Designing a minibinder against a DNA repair methyltransferase

The target was methylated-DNA--protein-cysteine methyltransferase from Pseudomonadota: MRAMTPLLRESLATPLGKLLVFSTADGRLAVVDWLDTLDRLPEARRAALAAAPPAAVASAAVAALRRYFDGDLQALDALDVDPQGSPLQQQVWTALRTIPPGRTCSYAELAERIGRAGSARAIGAAVGANPLLLVLPCHRVVGANGALTGYAAGLERKRWLLEHEGLLPRLAHGASGRATRLPR

The starting binder was: MTDDEKLEKKLLRALEDNKSKLSDSDYKFLKSKIEKLFASDDPDVWDEFWDLFNSGGKYGKILRFLADYKR

The predicted pose of the binder on its target:
Amino acid sequence: MRAMTPLLRESLATPLGKLLVFSTADGRLAVVDWLDTLDRLPEARRAALAAAPPAAVASAAVAALRRYFDGDLQALDALDVDPQGSPLQQQVWTALRTIPPGRTCSYAELAERIGRAGSARAIGAAVGANPLLLVLPCHRVVGANGALTGYAAGLERKRWLLEHEGLLPRLAHGASGRATRLPR
Amino acid sequence: MTDDEKLEKKLLRALEDNKSKLSDSDYKFLKSKIEKLFASDDPDVWDEFWDLFNSGGKYGKILRFLADYKR
């Protein structure tokens, strides 16, 4: 039973849909994902989430997430996380937190930051496996030429988050229907 | 062995172990995409793969399964 830490479930309405939050009893975050994209997670992880009872009291994590959506872009920085992953995944996910709101990083730049230049492909896979959306800010990782590329919860959410964080100069450019490339 | 070499071997091994669950065309498509990713230093090729990997469609789901595959 050592692989299945008991989790508590919470939810939060957001401009991007209903967000689900799963934490250990001592407050370490394990999963943050939208209700409609939760099926992207591996089956073993989904089974553990289905067993999670509701938290009796709103957590500091849900309060911080509410502040983030209200415009306090640094509200998530101090949250305790326990995403469970390989040593490489843990190293990559830790590095994601070093990308501040309003900034981006390419996969290759992320590889350089953690001293693994030449492993950008493996790092890209670790970025895509992120179980803690928003808190581990994989939405801030973009293509080398500024292309938004894919996002686990969908490209429309990624664009919204980058706009929310002040990266795009105006919503009118994103609303024109042309392919989005971030300025360099 | 580099992390990229480890990931390539993992993905290709997982694909082969699950070949019987895939159509021939799906198998060939996925194999081609995985091999192209690791054969190229072109960031546009990498971005194309990440778009597929993170998609909600059939291939995105399969690729994420392969990346998590054990044994």

Every structure and outcome here came from prediction, not from experiment.

The first variant combined W50→Y, S55→N and D68→N. The binder's W50 had rested against the target's Y107, R121, G124 and A125, S55 had no consistent partner, and D68 grazed target P42. With these replacements, predicted binding was tighter, and the variant became the parent. Y50 hydrogen-bonded to the target's A120 backbone and N68 to its Q89, while N55 brushed its G150–A152 loop. The new hydrogen bonds may have helped, though no replacement was tested alone.

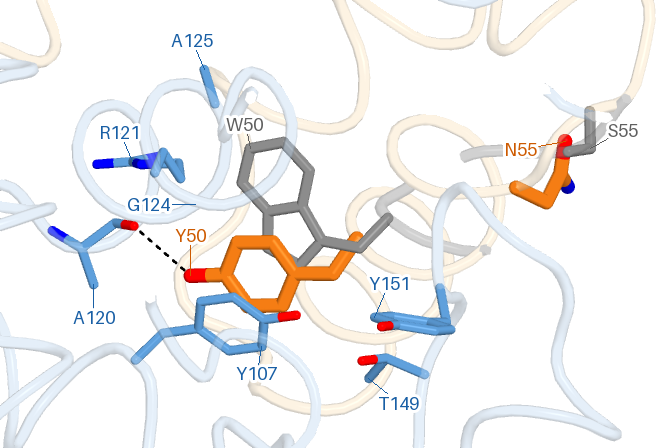
W50→Y and S55→N near target Y107, A120 and Y151, with old side chains gray, new ones orange and target residues blue. Throughout, dashed lines are the polar contacts of just the one model drawn; the description keeps to bonds found in a majority of the models.

Next came W46→E, F53→L and N54→D. W46 had leaned on the target's A120 and R121, F53 met its A125, and N54 hydrogen-bonded to its Y107 and the Y151–A152 backbone. Once these were in the sequence, computed affinity was higher, and all three were carried forward. E46 formed a salt bridge with R121, L53 still touched A125, and D54 lay against target G150 and Y151 without the old hydrogen bonds. Pairing an acid with the arginine plausibly contributed.

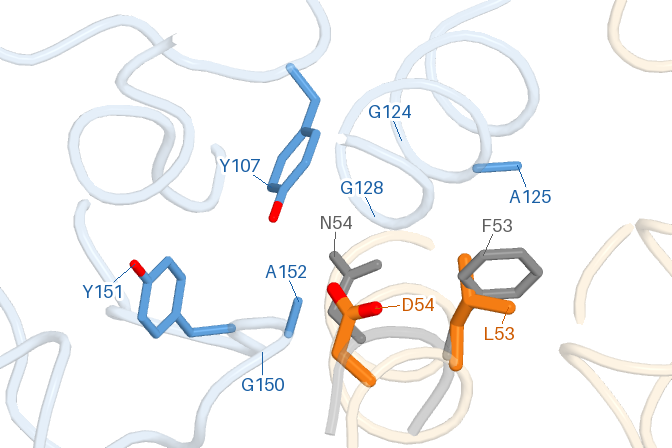
N54→D and F53→L beside target A125, G150 and Y151.

D3→N, F38→P and Y50→Q altered a salt bridge to the target's R116, a contact with its R121, and the ring against its Y107, A120 and G124. Modelled binding was severely impaired. The binder could not be placed reliably, but losing a charge and two rings while putting proline in a helix offered several possible causes.

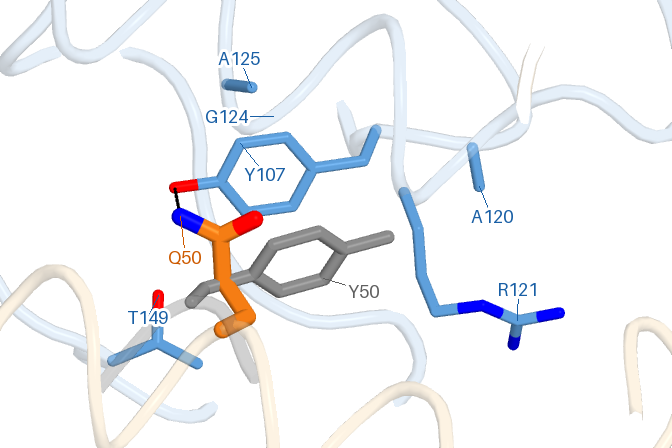
Y50→Q among target Y107, A120 and G124.

Before D47→L, F49→I and N68→Q, the parent's D47 touched target G143 and T149, F49 touched target R121, and N68 skimmed target P42. The replacements yielded a binder predicted to grip far less firmly. L47 kept only T149, I49 had no lasting partner, and Q68 settled against P42. Perhaps leucine suited the polar loop poorly, or isoleucine lacked the ring's reach.

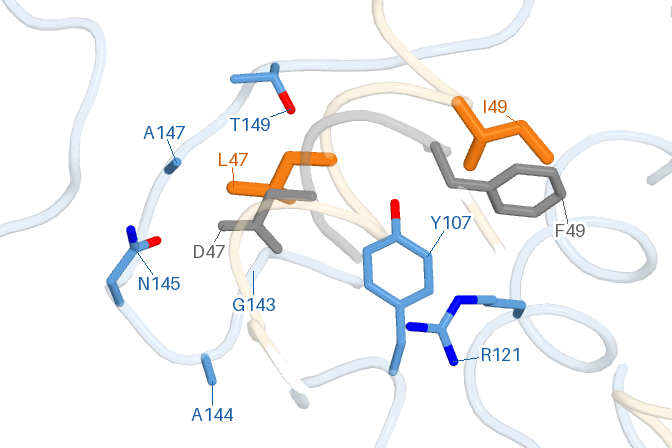
D47→L and F49→I near target R121, G143 and T149.

E46→D shortened an acid that was salt-bridged to the target's R121. In predicted binding, this made the variant inferior to the parent. D46 kept its bridge, but the binder's D4 lost its own to the same arginine. Glutamate's extra length probably let both acids engage R121 together.

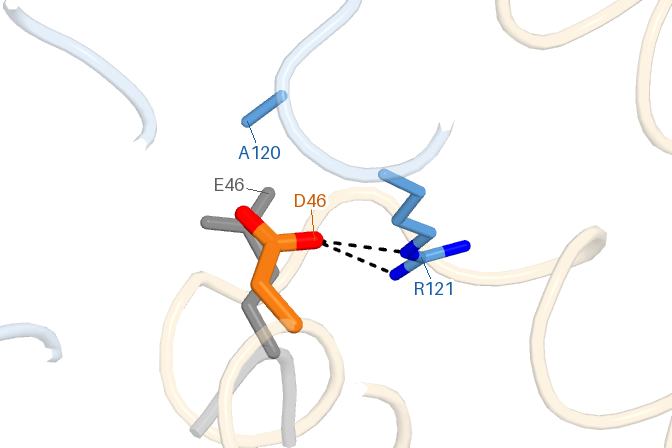
E46→D beside target A120 and R121.

D47→I, F49→D and Y50→T changed the helix 3 residues facing the target's T149, R121 and Y107, respectively. In silico, they lowered affinity sharply. The binder shifted, I47 met Y107, neither D49 nor T50 held a contact, and binder E46 let go of R121. The two aromatic rings may have been keeping this helix in register.

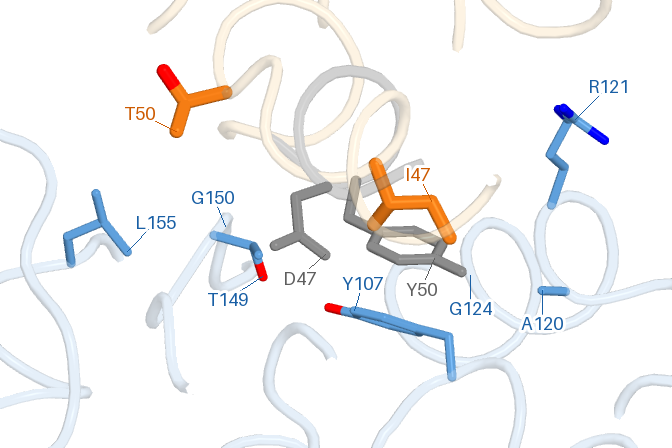
Y50→T and D47→I near target Y107, R121 and T149, with the parent laid onto the variant's pose.

Another variant carried D3→M, D4→Q and Y50→R. The aspartates had paired with the target's R116 and R121, and Y50 with its A120 backbone. Introducing these gave much looser predicted binding. No dependable arrangement emerged, although removing two acids and adding a positive charge near target arginines was likely unfavorable.

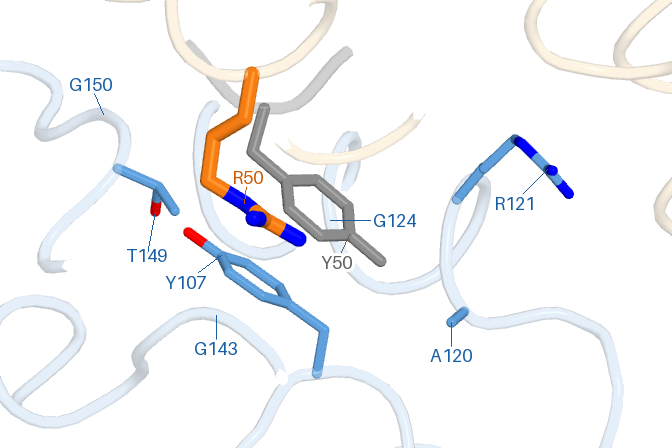
Y50→R near target Y107, A120 and R121, with the variant laid onto the parent's pose.

D4→L, F38→D and D47→T replaced two partners of the target's R121 and one of its G143 and T149. With them in place, computed affinity was far lower. The binder's position was too uncertain to assign contacts, though leucine could not have reproduced the salt bridge or side-chain hydrogen bonds of D4.

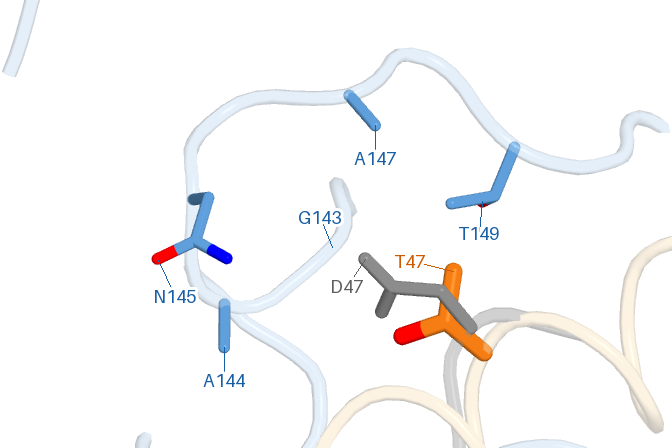
D47→T near target G143, A144 and T149, with the variant laid onto the parent's pose.

L7→F, D51→G and D54→N followed. L7 had touched the target's A122, D51 grazed its T149 and G150, and D54 lay on its G150 and Y151. Predicted binding was impaired. F7 additionally reached target R121 and A125, but binder D3 left target L88, and binder D4 lost its backbone hydrogen bond to target S119. The larger ring may have nudged helix 1, and glycine may have loosened helix 3.

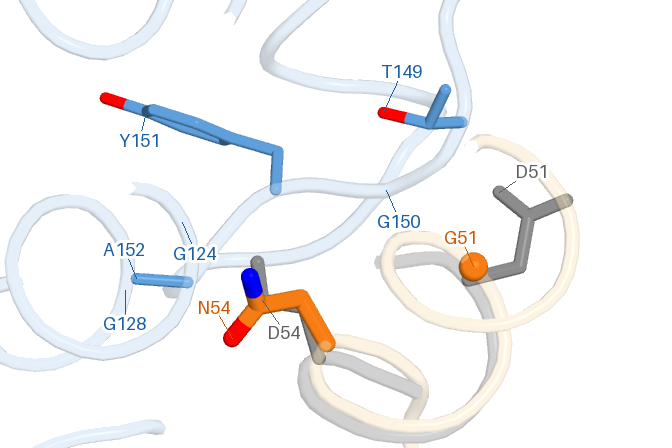
D54→N and D51→G beside target T149, G150 and Y151.

E46→F, D54→E and N68→S involved the salt bridge to the target's R121, the contacts with its G150 and Y151, and a light touch on its P42. They yielded a binder expected to hold far less firmly than the parent. E54 gained hydrogen bonds to the target's G128 and A152 backbones, S68 had no regular partner, and F46 lay against A120 and R121. The new bonds apparently could not offset the losses, perhaps chiefly the charge pair.

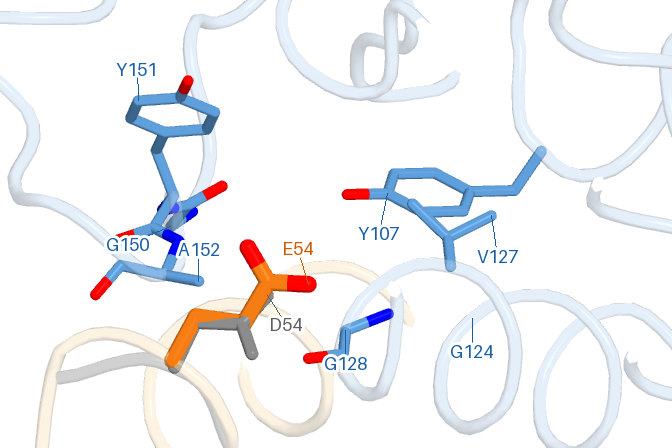
D54→E near target G128, Y151 and A152.

D4→H replaced the aspartate that bridged to the target's R121 and accepted hydrogen bonds from the R121 and A122 backbone. For modelled binding, this left the variant far inferior to the parent. No trustworthy placement was found. A small carboxylate seemed particularly suited to the exposed backbone amides at the start of that target helix.

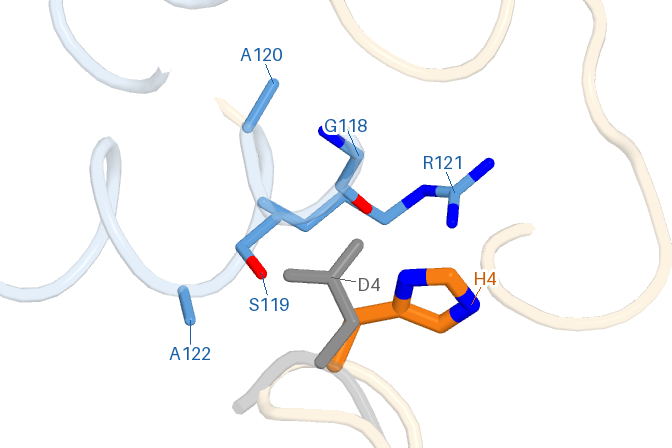
D4→H beside target S119, R121 and A122.

Then came E46→Q, Y50→W and N68→Y, at positions that had met the target's R121, A120 backbone and P42, respectively. In silico, affinity fell greatly. Q46 touched R121 without a salt bridge, W50 kept the tyrosine's neighbors without its hydrogen bond, and Y68 lay against target P42 and A129. Added bulk seemed a poor substitute for specific polar interactions.

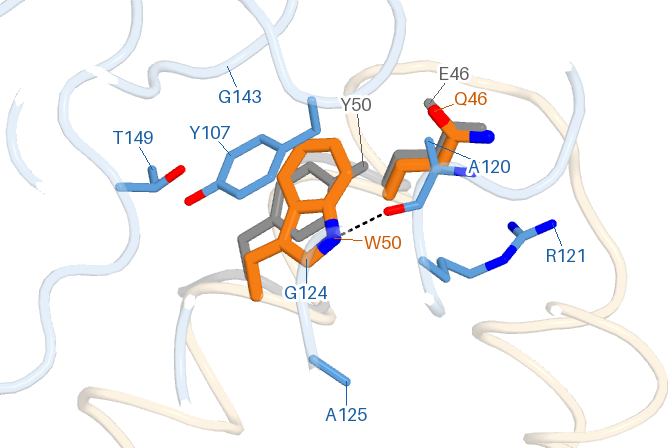
Y50→W and E46→Q near target Y107, A120 and R121.

F49→M exchanged a ring lying against the target's R121 for a flexible chain. When it was introduced, predicted binding was looser. M49 still touched R121, so the contacts did not explain the result, but a rigid, flat ring may support arginine better.

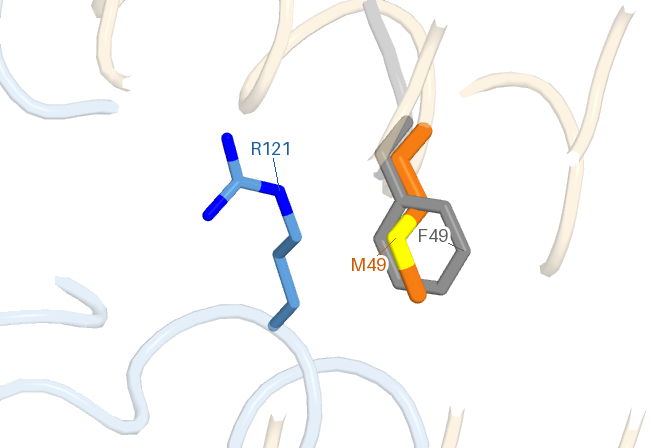
F49→M beside target R121.

D51→R reversed the charge of a residue that only brushed the target's T149 and G150. Once it was in the sequence, computed affinity was higher, and this variant became the parent. R51 lay properly against T149, and binder Y50 gained contact with target R121. The longer side chain probably reached surface that aspartate could not; no new salt bridge appeared.

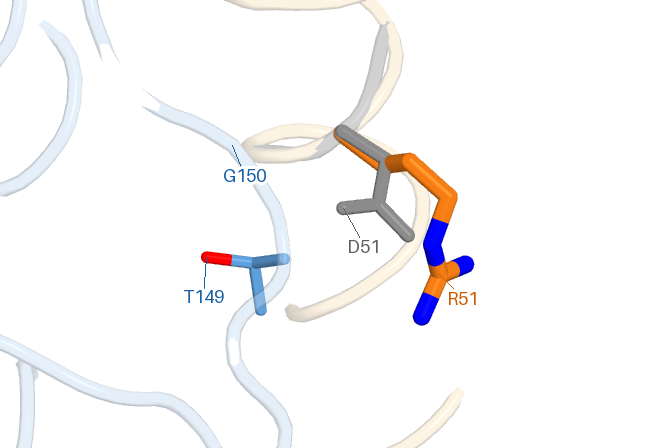
D51→R beside target T149 and G150.

L7→M altered the leucine resting on the target's A122. Modelled binding was greatly impaired. M7 kept A122 and added target A125, so the contacts gave no explanation. Since phenylalanine had also reached farther in a variant that fared worse, leucine's shape may have mattered more than reach.

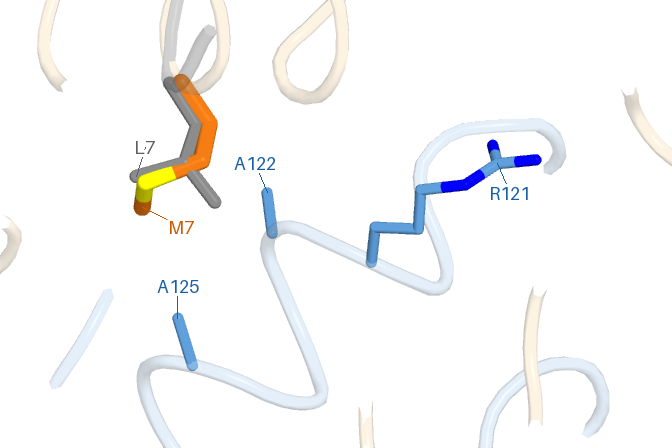
L7→M near target R121, A122 and A125.

F38→N put a small amide where a ring had flanked the target's R121. It yielded a binder predicted to grip much less firmly. N38 only grazed R121, binder D3 and D4 lost their backbone hydrogen bonds to target S119, and binder L7 left target A122. The ring probably both supported the arginine and helped seat helix 1.

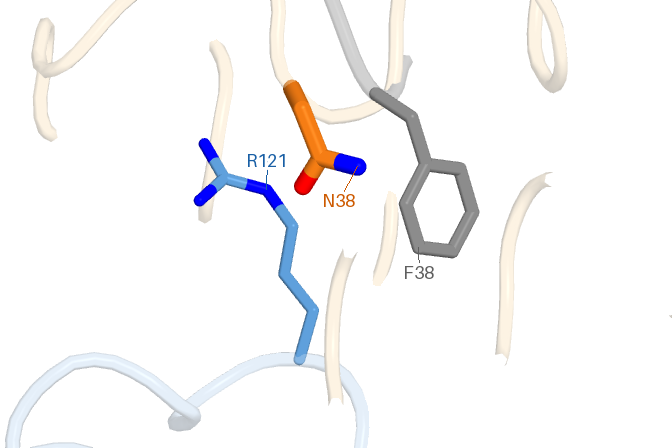
F38→N beside target R121.

The best design, predicted to bind far better than the start, carried W46→E, W50→Y, D51→R, F53→L, N54→D, S55→N and D68→N: MTDDEKLEKKLLRALEDNKSKLSDSDYKFLKSKIEKLFASDDPDVEDEFYRLLDNGGKYGKILRFLANYKR

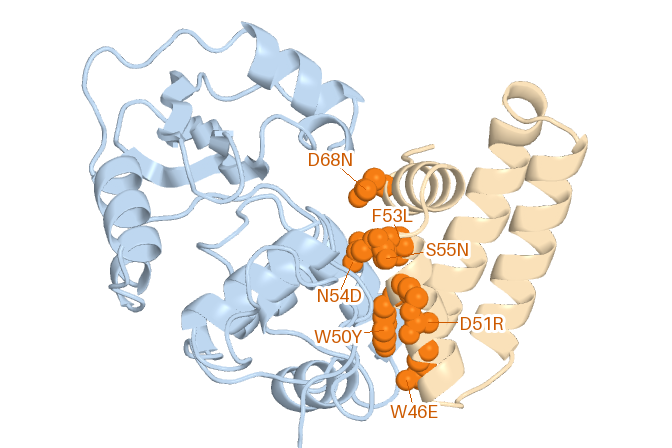
The whole final complex, with the target pale blue, the binder pale orange and side chains that differ from the start as orange spheres.

The predictions favored a binder that surrounded the target's R121 with acids at positions 4, 41 and 46 and aromatic rings at 38 and 49. Single replacements supported aspartate at 4, leucine at 7, phenylalanine at 38 and 49, glutamate over aspartate at 46, and arginine at 51 against target T149. Less directly, combined replacements favored tyrosine at 50 for the target's A120 backbone, aspartate at 3 for its R116, and aspartate at 47 for its G143–T149 loop. The predictions argued against removing the acids or rings around R121, and against accepting extra contacts at the expense of those already well matched.